Target, human Mucin-6 (MUC6): GHCSLEGGSFVTTFDARPYRFHGTCTYILLQSPQLPEDGALMAVYDKSGVSHSETSLVAVVYLSRQDKIVISQDEVVTNNGEAKWLPYKTRNITVFRQTSTHLQMATSFGLELVVQLRPIFQAYVTVGPQFRGQTRGLCGNFNGDTTDDFTTSMGIAEGTASLFVDSWRAGNCPAALERETDPCS

Starting minibinder: DIREEVKKLLEEARKLIEEAKKAGDLEAVRLLFEAVWTLFEALKTGDPEKISEALLKVSEALIEAAEKLGDPEAVEKLLEAQELLRKALEENNPELIKEAIKLIKEAAELLG

Folding the sequences together gives this model.
Amino acid sequence: GHCSLEGGSFVTTFDARPYRFHGTCTYILLQSPQLPEDGALMAVYDKSGVSHSETSLVAVVYLSRQDKIVISQDEVVTNNGEAKWLPYKTRNITVFRQTSTHLQMATSFGLELVVQLRPIFQAYVTVGPQFRGQTRGLCGNFNGDTTDDFTTSMGIAEGTASLFVDSWRAGNCPAALERETDPCS
Amino acid sequence: DIREEVKKLLEEARKLIEEAKKAGDLEAVRLLFEAVWTLFEALKTGDPEKISEALLKVSEALIEAAEKLGDPEAVEKLLEAQELLRKALEENNPELIKEAIKLIKEAAELLG
């Protein structure tokens, strides 16, 4: 399964459902019982310098009971707040520089993250087949059916991306949310 | 009966999720989202064993929050609830599940 976070807050789910949103928050990208130690992948979005209503990805966070790995657009990788030299290994996770512009987080539990640092900060999530039907968050539920990919954090399938994305906010976000209009969309 | 008590617990969990967001506590938000999802899925099955397992996960999430806040009364209630849930799983006793839910709700109210 493949999920992508590209450009001006464009997301393509594990079931290939594309959508766009405008938000400045930390969001739950992926949770699954297949992630050890209650792991979650999170995406951090902030206002872009191009348009006042546009937002873009600025960091990806892997958070579990043992680790808080942050890969940010400033090209620094931290775990639990401490900067790490690459390649960086834990028991189950390796973070390394794939190319001069790409970092990769490989895991023993079927999650793979590739982060493009330049020219635009983007992220690509790959999960193994054991995750099928067992994911939730902005990357959808990976069940082969796009009609319920917009399932909220309270288990409700929505028809609009904005309500779905809003339900997956995990941070203290300003009241000005993804419903602000973007004249370019 | 158990279904209605779980619904009341889910409302308390929803309030705690919003409080954790306001506090910037990503750890708490992550654990609460996973616990709520697990509990919703368990309710769909109607299976007391799955409901008990989900409530154990809710209790774990709330213990993490209670320890950060330094609320030993909430921690004690949650540990007691976990013991009741483990016993309910061993004995197939749904009354122990109901009692555990009450303790979890009381702990959630202390934390909110």

The binder's helix 2 lies across the site, meeting a hydrophobic patch at target M42 and L63, another around target I28 and W168, and loops carrying target D38, R136 and M154. Helix 1 reaches the loop around target A170, while helix 3 forms salt bridges with target D38 and R65. All structures and outcomes here are computed predictions, unverified by measurement. Residues belong to the binder unless labeled as the target's.

## Design 1: F40I/E41L

In helix 2, F40 rests against target M154, while E41 has no lasting contact. Versus the starting design, F40I/E41L is probably the stronger binder, and it becomes the baseline. I40 still meets the methionine, L41 stays clear, and W37 gains target W168. The smaller isoleucine may let the helix settle closer, though neither swap is tested alone.

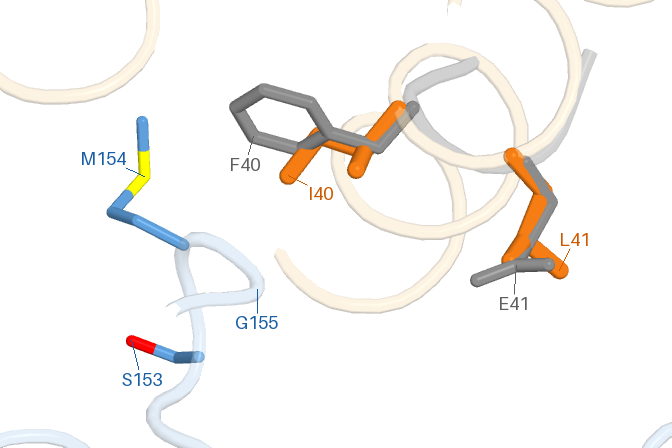
F40I/E41L near target S153, M154 and G155, with old side chains gray, new ones orange and target residues blue. Dashes in these pictures mark polar contacts in a single prediction; the text follows the consensus of the predictions, so the two can differ.

## Design 2: K21H

K21, in helix 1, lies against target R169 and A170 and hydrogen-bonds to that loop's backbone. K21H is one to drop, predicted to bind far worse. The modelled pose is too uncertain to assign contacts, but histidine may lack the reach and flexibility this loop requires.

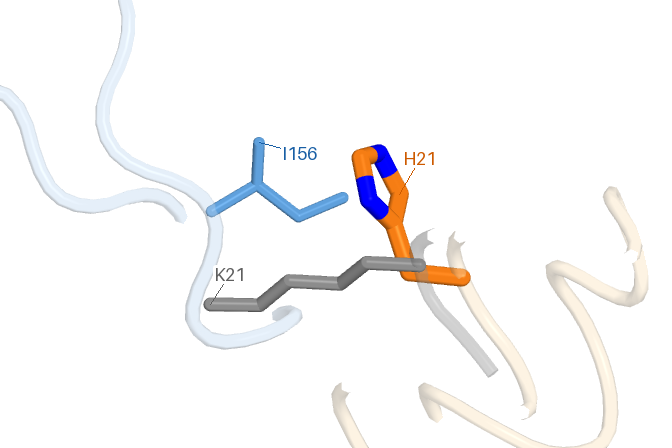
K21H with target I156, the old binder overlaid on the new pose.

## Design 3: V29I/L41E

In helix 2, V29 touches target A170, and L41 has no steady partner. When V29I/L41E is applied, binding should strengthen, so both swaps carry forward. I29 keeps the same partner and E41 grazes target R136, suggesting a charge attraction. W37 also shifts toward target P33 and Q134, leaving the source of the gain uncertain.

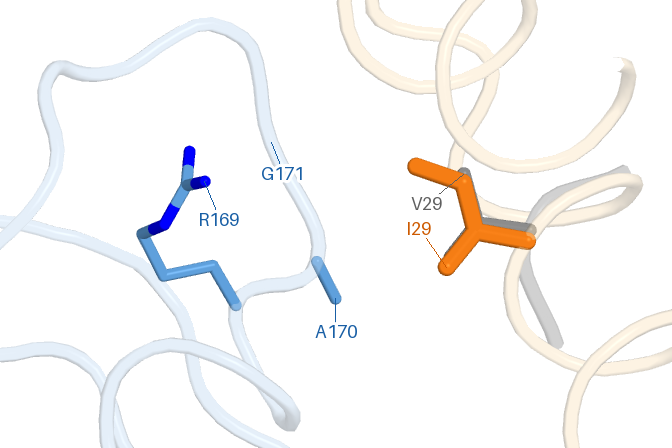
V29I beside target R169, A170 and G171.

## Design 4: R14L/K22Y

In helix 1, R14 leans on target M154, and the K22 backbone hydrogen-bonds to target N172. Against the baseline, R14L/K22Y is predicted to be a much weaker binder and is discarded. L14 retains its contact, but Y22 only brushes the asparagine, and V36 loses target M154. Losing the hydrogen bond or the positive charges could be responsible.

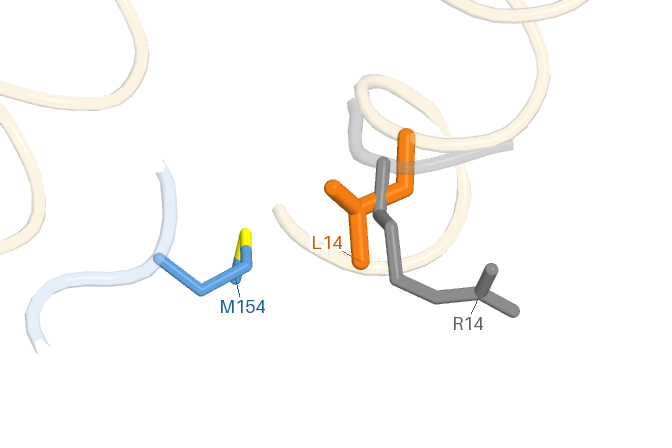
R14L beside target M154.

## Design 5: I29V/L62F

I29 sits against target A170, while L62 in helix 3 is off the interface. I29V/L62F is a keeper, expected to bind better. V29 holds the same contact, F62 makes none, and K21 regains a hydrogen bond to the target R169 backbone while losing one to target N172. Opposite swaps at position 29 have now both accompanied gains, so neither residue is clearly preferred.

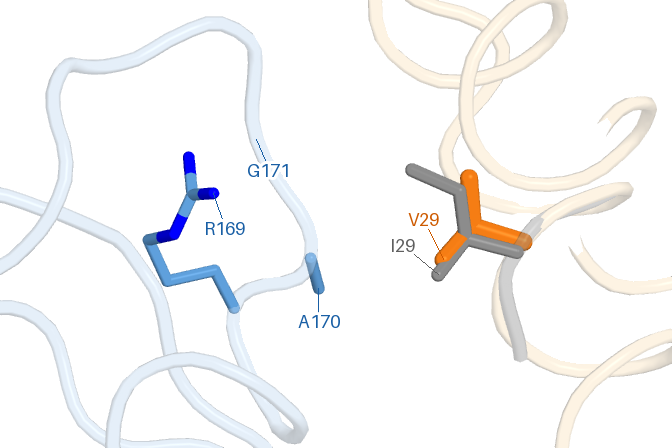
I29V beside target R169, A170 and G171.

## Design 6: R30N/L31H/V36N/W37D

Along helix 2, R30 stretches from target D38 to L63 and S64, and L31 touches target D38. V36 meets target M154, and W37 covers target P33 and R136. With R30N/L31H/V36N/W37D, binding should weaken sharply, so the baseline stands.

N30 adds a hydrogen bond to target Q31, H31 reaches target R65, and D37 forms a salt bridge with target R136, but N36 loses contact. The new polar pairings probably cannot repay the lost hydrophobic packing.

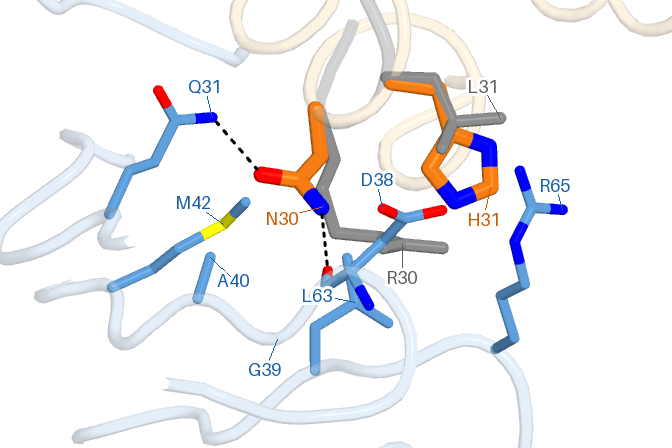
R30N/L31H among target Q31, D38, M42, L63 and R65.

## Design 7: L10I/E27N/E34Q/V58L/F62L

L10 in helix 1 grazes target M154. In helix 2, E27 skims target L63 and S64, and E34 sits near the like-charged target D38. V58 and F62, in helix 3, make no steady contact. L10I/E27N/E34Q/V58L/F62L is predicted to be a slightly stronger binder and becomes the baseline.

N27 settles onto target L63, Q34 lightly touches target Q31, S32 and D38, and the other swaps add no contacts. Removing negative charge beside target D38 plausibly helps, but is not isolated.

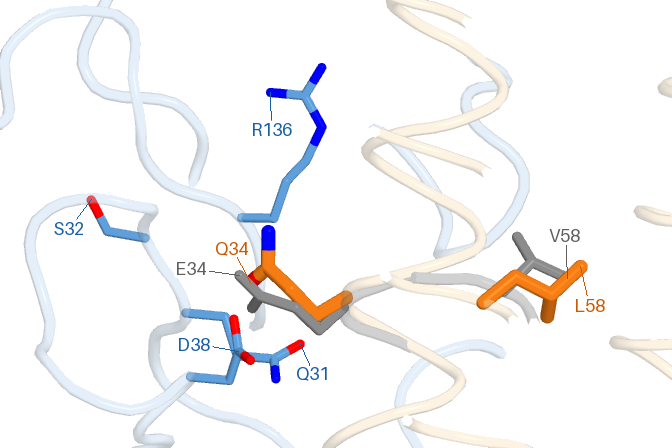
E34Q/V58L with target Q31, S32, D38 and R136.

## Design 8: N27T

N27 rests on target L63. The N27T variant is dropped, with worse binding predicted. T27 loses touch with the target, and although L26 picks up target L63, that apparently does not compensate. Threonine, branched close to the backbone, probably reaches too little.

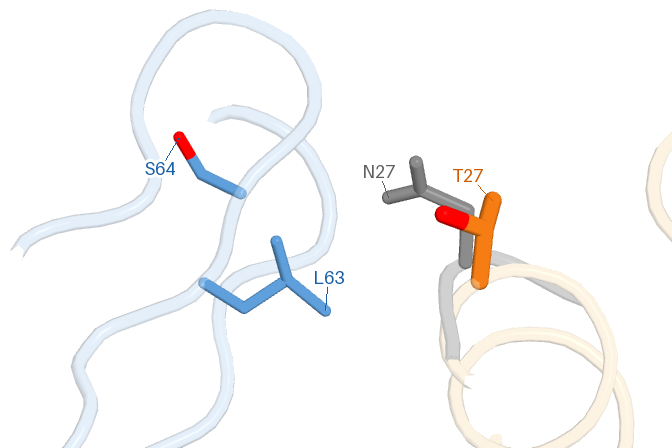
N27T near target L63 and S64.

## Design 9: N27Q/V36L

N27 contacts target L63, and V36 contacts target M154. Under N27Q/V36L, binding should stay about the same, and neither swap is adopted. Q27 adds a hydrogen bond to the target S64 backbone, and L36 extends to target S153. L31 loses target D38, however, which may offset these gains.

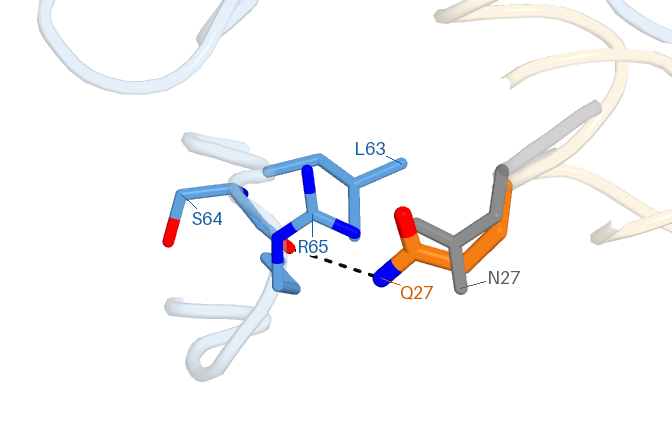
N27Q near target L63, S64 and R65.

## Design 10: I10L/R30S/L31N

I10 brushes target M154, and L31 lies on target D38. R30 hydrogen-bonds to the backbone of target E37 and D38 and runs along target G39, A40, L63 and S64. I10L/R30S/L31N is predicted to be an equally good binder, so the baseline stays.

L10 remains peripheral, N31 makes only glancing contacts, and S30 trades the arginine's broad reach for a side-chain hydrogen bond to target Q31. That bond, and Q34 settling on the same residue, may compensate. Even a well-connected residue can be replaceable.

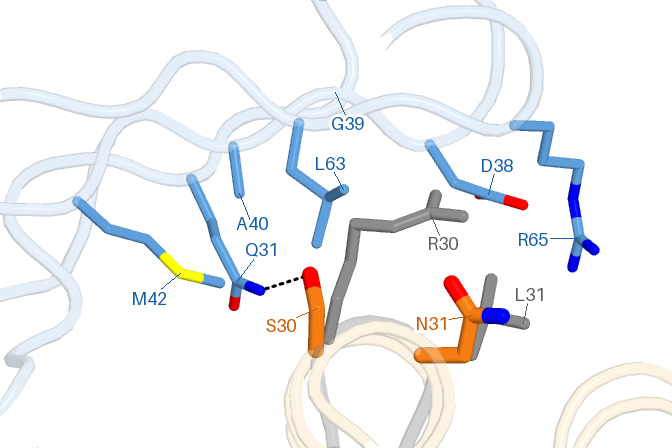
R30S/L31N among target Q31, D38, A40, L63 and R65.

## Design 11: R30N/F33R

R30 links the target D38 loop to target L63, while F33, midway along helix 2, nestles against target I28, S153 and W168. R30N/F33R is rejected, as it is expected to bind far worse. N30 hydrogen-bonds to target Q31, and R33 keeps the ring's neighbors while bonding to the backbone of target S167, W168 and R169. Burying a charge here probably costs more than those bonds return, though R30N, present in both this design and design 6, may share the blame.

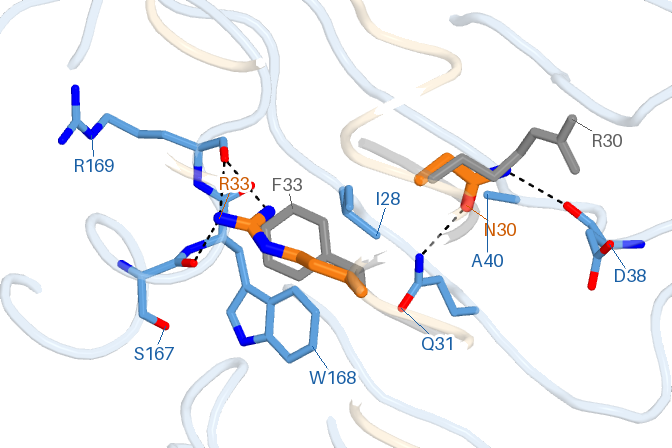
R30N/F33R among target I28, Q31, D38, S167, W168 and R169.

## Design 12: L26I/N27Q

Early in helix 2, L26 touches target M42 and A170, and N27 touches target L63. With L26I/N27Q, binding should persist essentially unchanged, and the baseline is retained. I26 adds target L63 and Q27 bonds to the target S64 backbone, while E41 loses a salt bridge with target R136. The changes may roughly cancel.

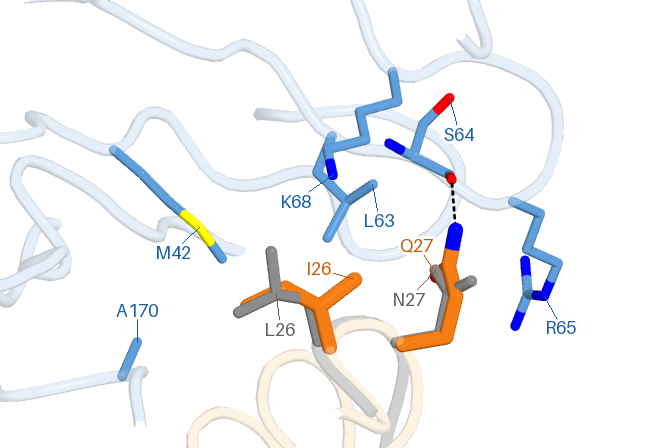
L26I/N27Q near target M42, L63, S64 and A170.

## Design 13: A13S/N27Q/T38M

A13 in helix 1 and T38 in helix 2 lack steady target partners, while N27 meets target L63. Versus the baseline, A13S/N27Q/T38M is predicted to be slightly stronger, and it takes over. Q27 again bonds to the target S64 backbone, L26 gains target L63, and K57 presses against target D38. Since N27Q brings no net gain in its earlier pairings, S13 or M38 may help indirectly, though neither contacts the target.

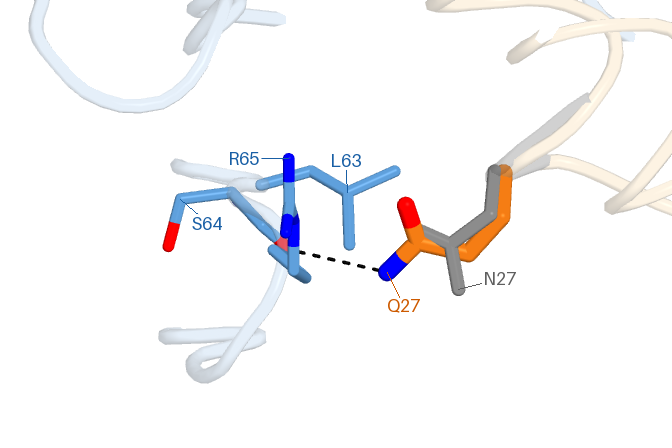
N27Q beside target L63, S64 and R65.

## Design 14: W37L

W37 spans two target loops, touching Q31, S32 and P33 on one and Q134, T135 and R136 on the other. W37L is one to discard, with far worse binding predicted. L37 retains only target R136. Hydrophobicity alone seems insufficient: bridging these loops likely takes the broad indole ring.

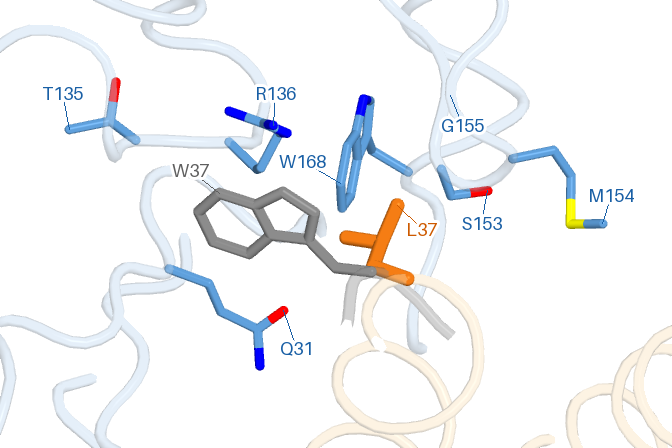
W37L among target Q31, T135, R136, M154 and W168.

## Design 15: S13A/E18L/M38T

S13 and E18 in helix 1, like M38 in helix 2, have no lasting target contact. When S13A/E18L/M38T is applied, binding should weaken, so the baseline holds. L18 grazes target E180, A13 and T38 stay clear, and L26 loses target M42 and L63. An indirect shift in helix packing is possible, but the swapped residues' own contacts do not explain the result.

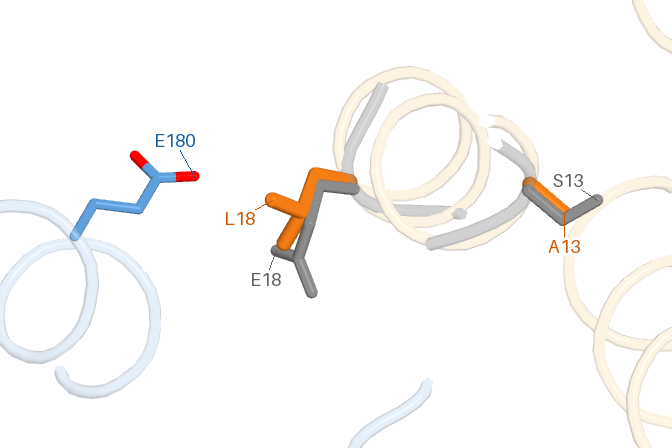
S13A/E18L with target E180.

## Design 16: F33S

F33 sits against target I28, S153 and W168. Compared with the baseline, F33S is predicted to be the weaker binder and is set aside. S33 only skims target I28, Q31 and R136, probably leaving the hydrophobic patch poorly covered.

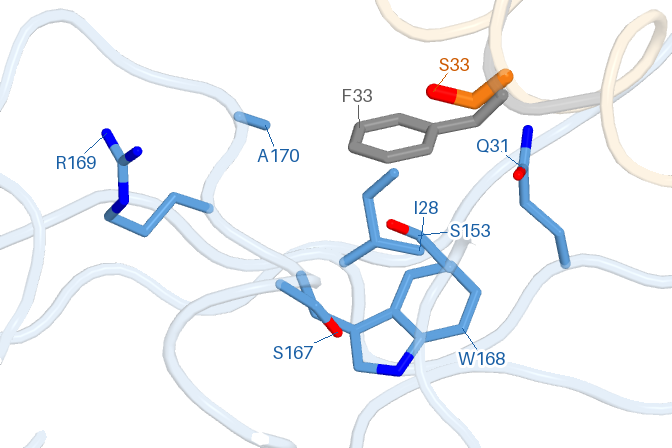
F33S near target I28, Q31, S153 and W168.

## What the predictions favor

The best overall is design 13, which carries L10I/A13S/E27Q/E34Q/T38M/F40I/V58L and is predicted to bind far better than the start.

Final sequence: DIREEVKKLIEESRKLIEEAKKAGDLQAVRLLFQAVWMLIEALKTGDPEKISEALLKLSEALIEAAEKLGDPEAVEKLLEAQELLRKALEENNPELIKEAIKLIKEAAELLG

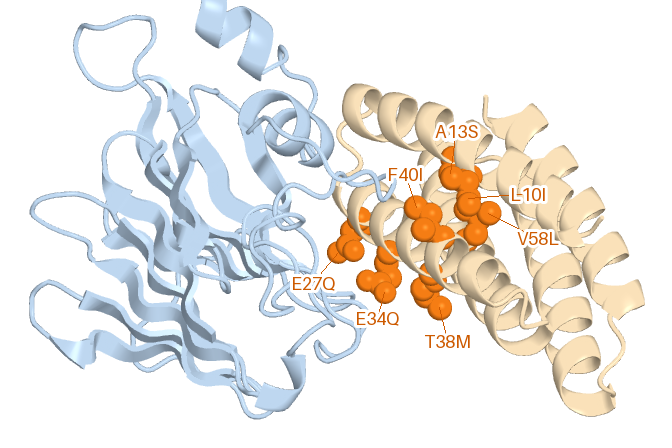
The final complex, with the target pale blue, the binder pale orange and side chains that differ from the start as orange spheres.

The predictions favor an interface built on aromatic side chains in helix 2: F33 against target I28 and W168, and W37 bridging the loops around target P33 and R136. Helix 1 benefits from the long, flexible K21 at the target R169 loop. Position 27 suits an amide that reaches target L63.

Aliphatic residues fill out the favored interface, with position 26 at target M42, 29 at target A170, and 36 and 40 at target M154. A neutral residue at 34 may ease repulsion from target D38, while K57 and E60 pair with target D38 and R65. R30 appears replaceable by serine in at least one combination.

The predictions argue against shrinking either aromatic anchor, or placing histidine at 21 or threonine at 27. Combined swaps also warn, less specifically, against R14L/K22Y and against trading the hydrophobic center of helix 2 for polar or charged groups, even when those form new bonds.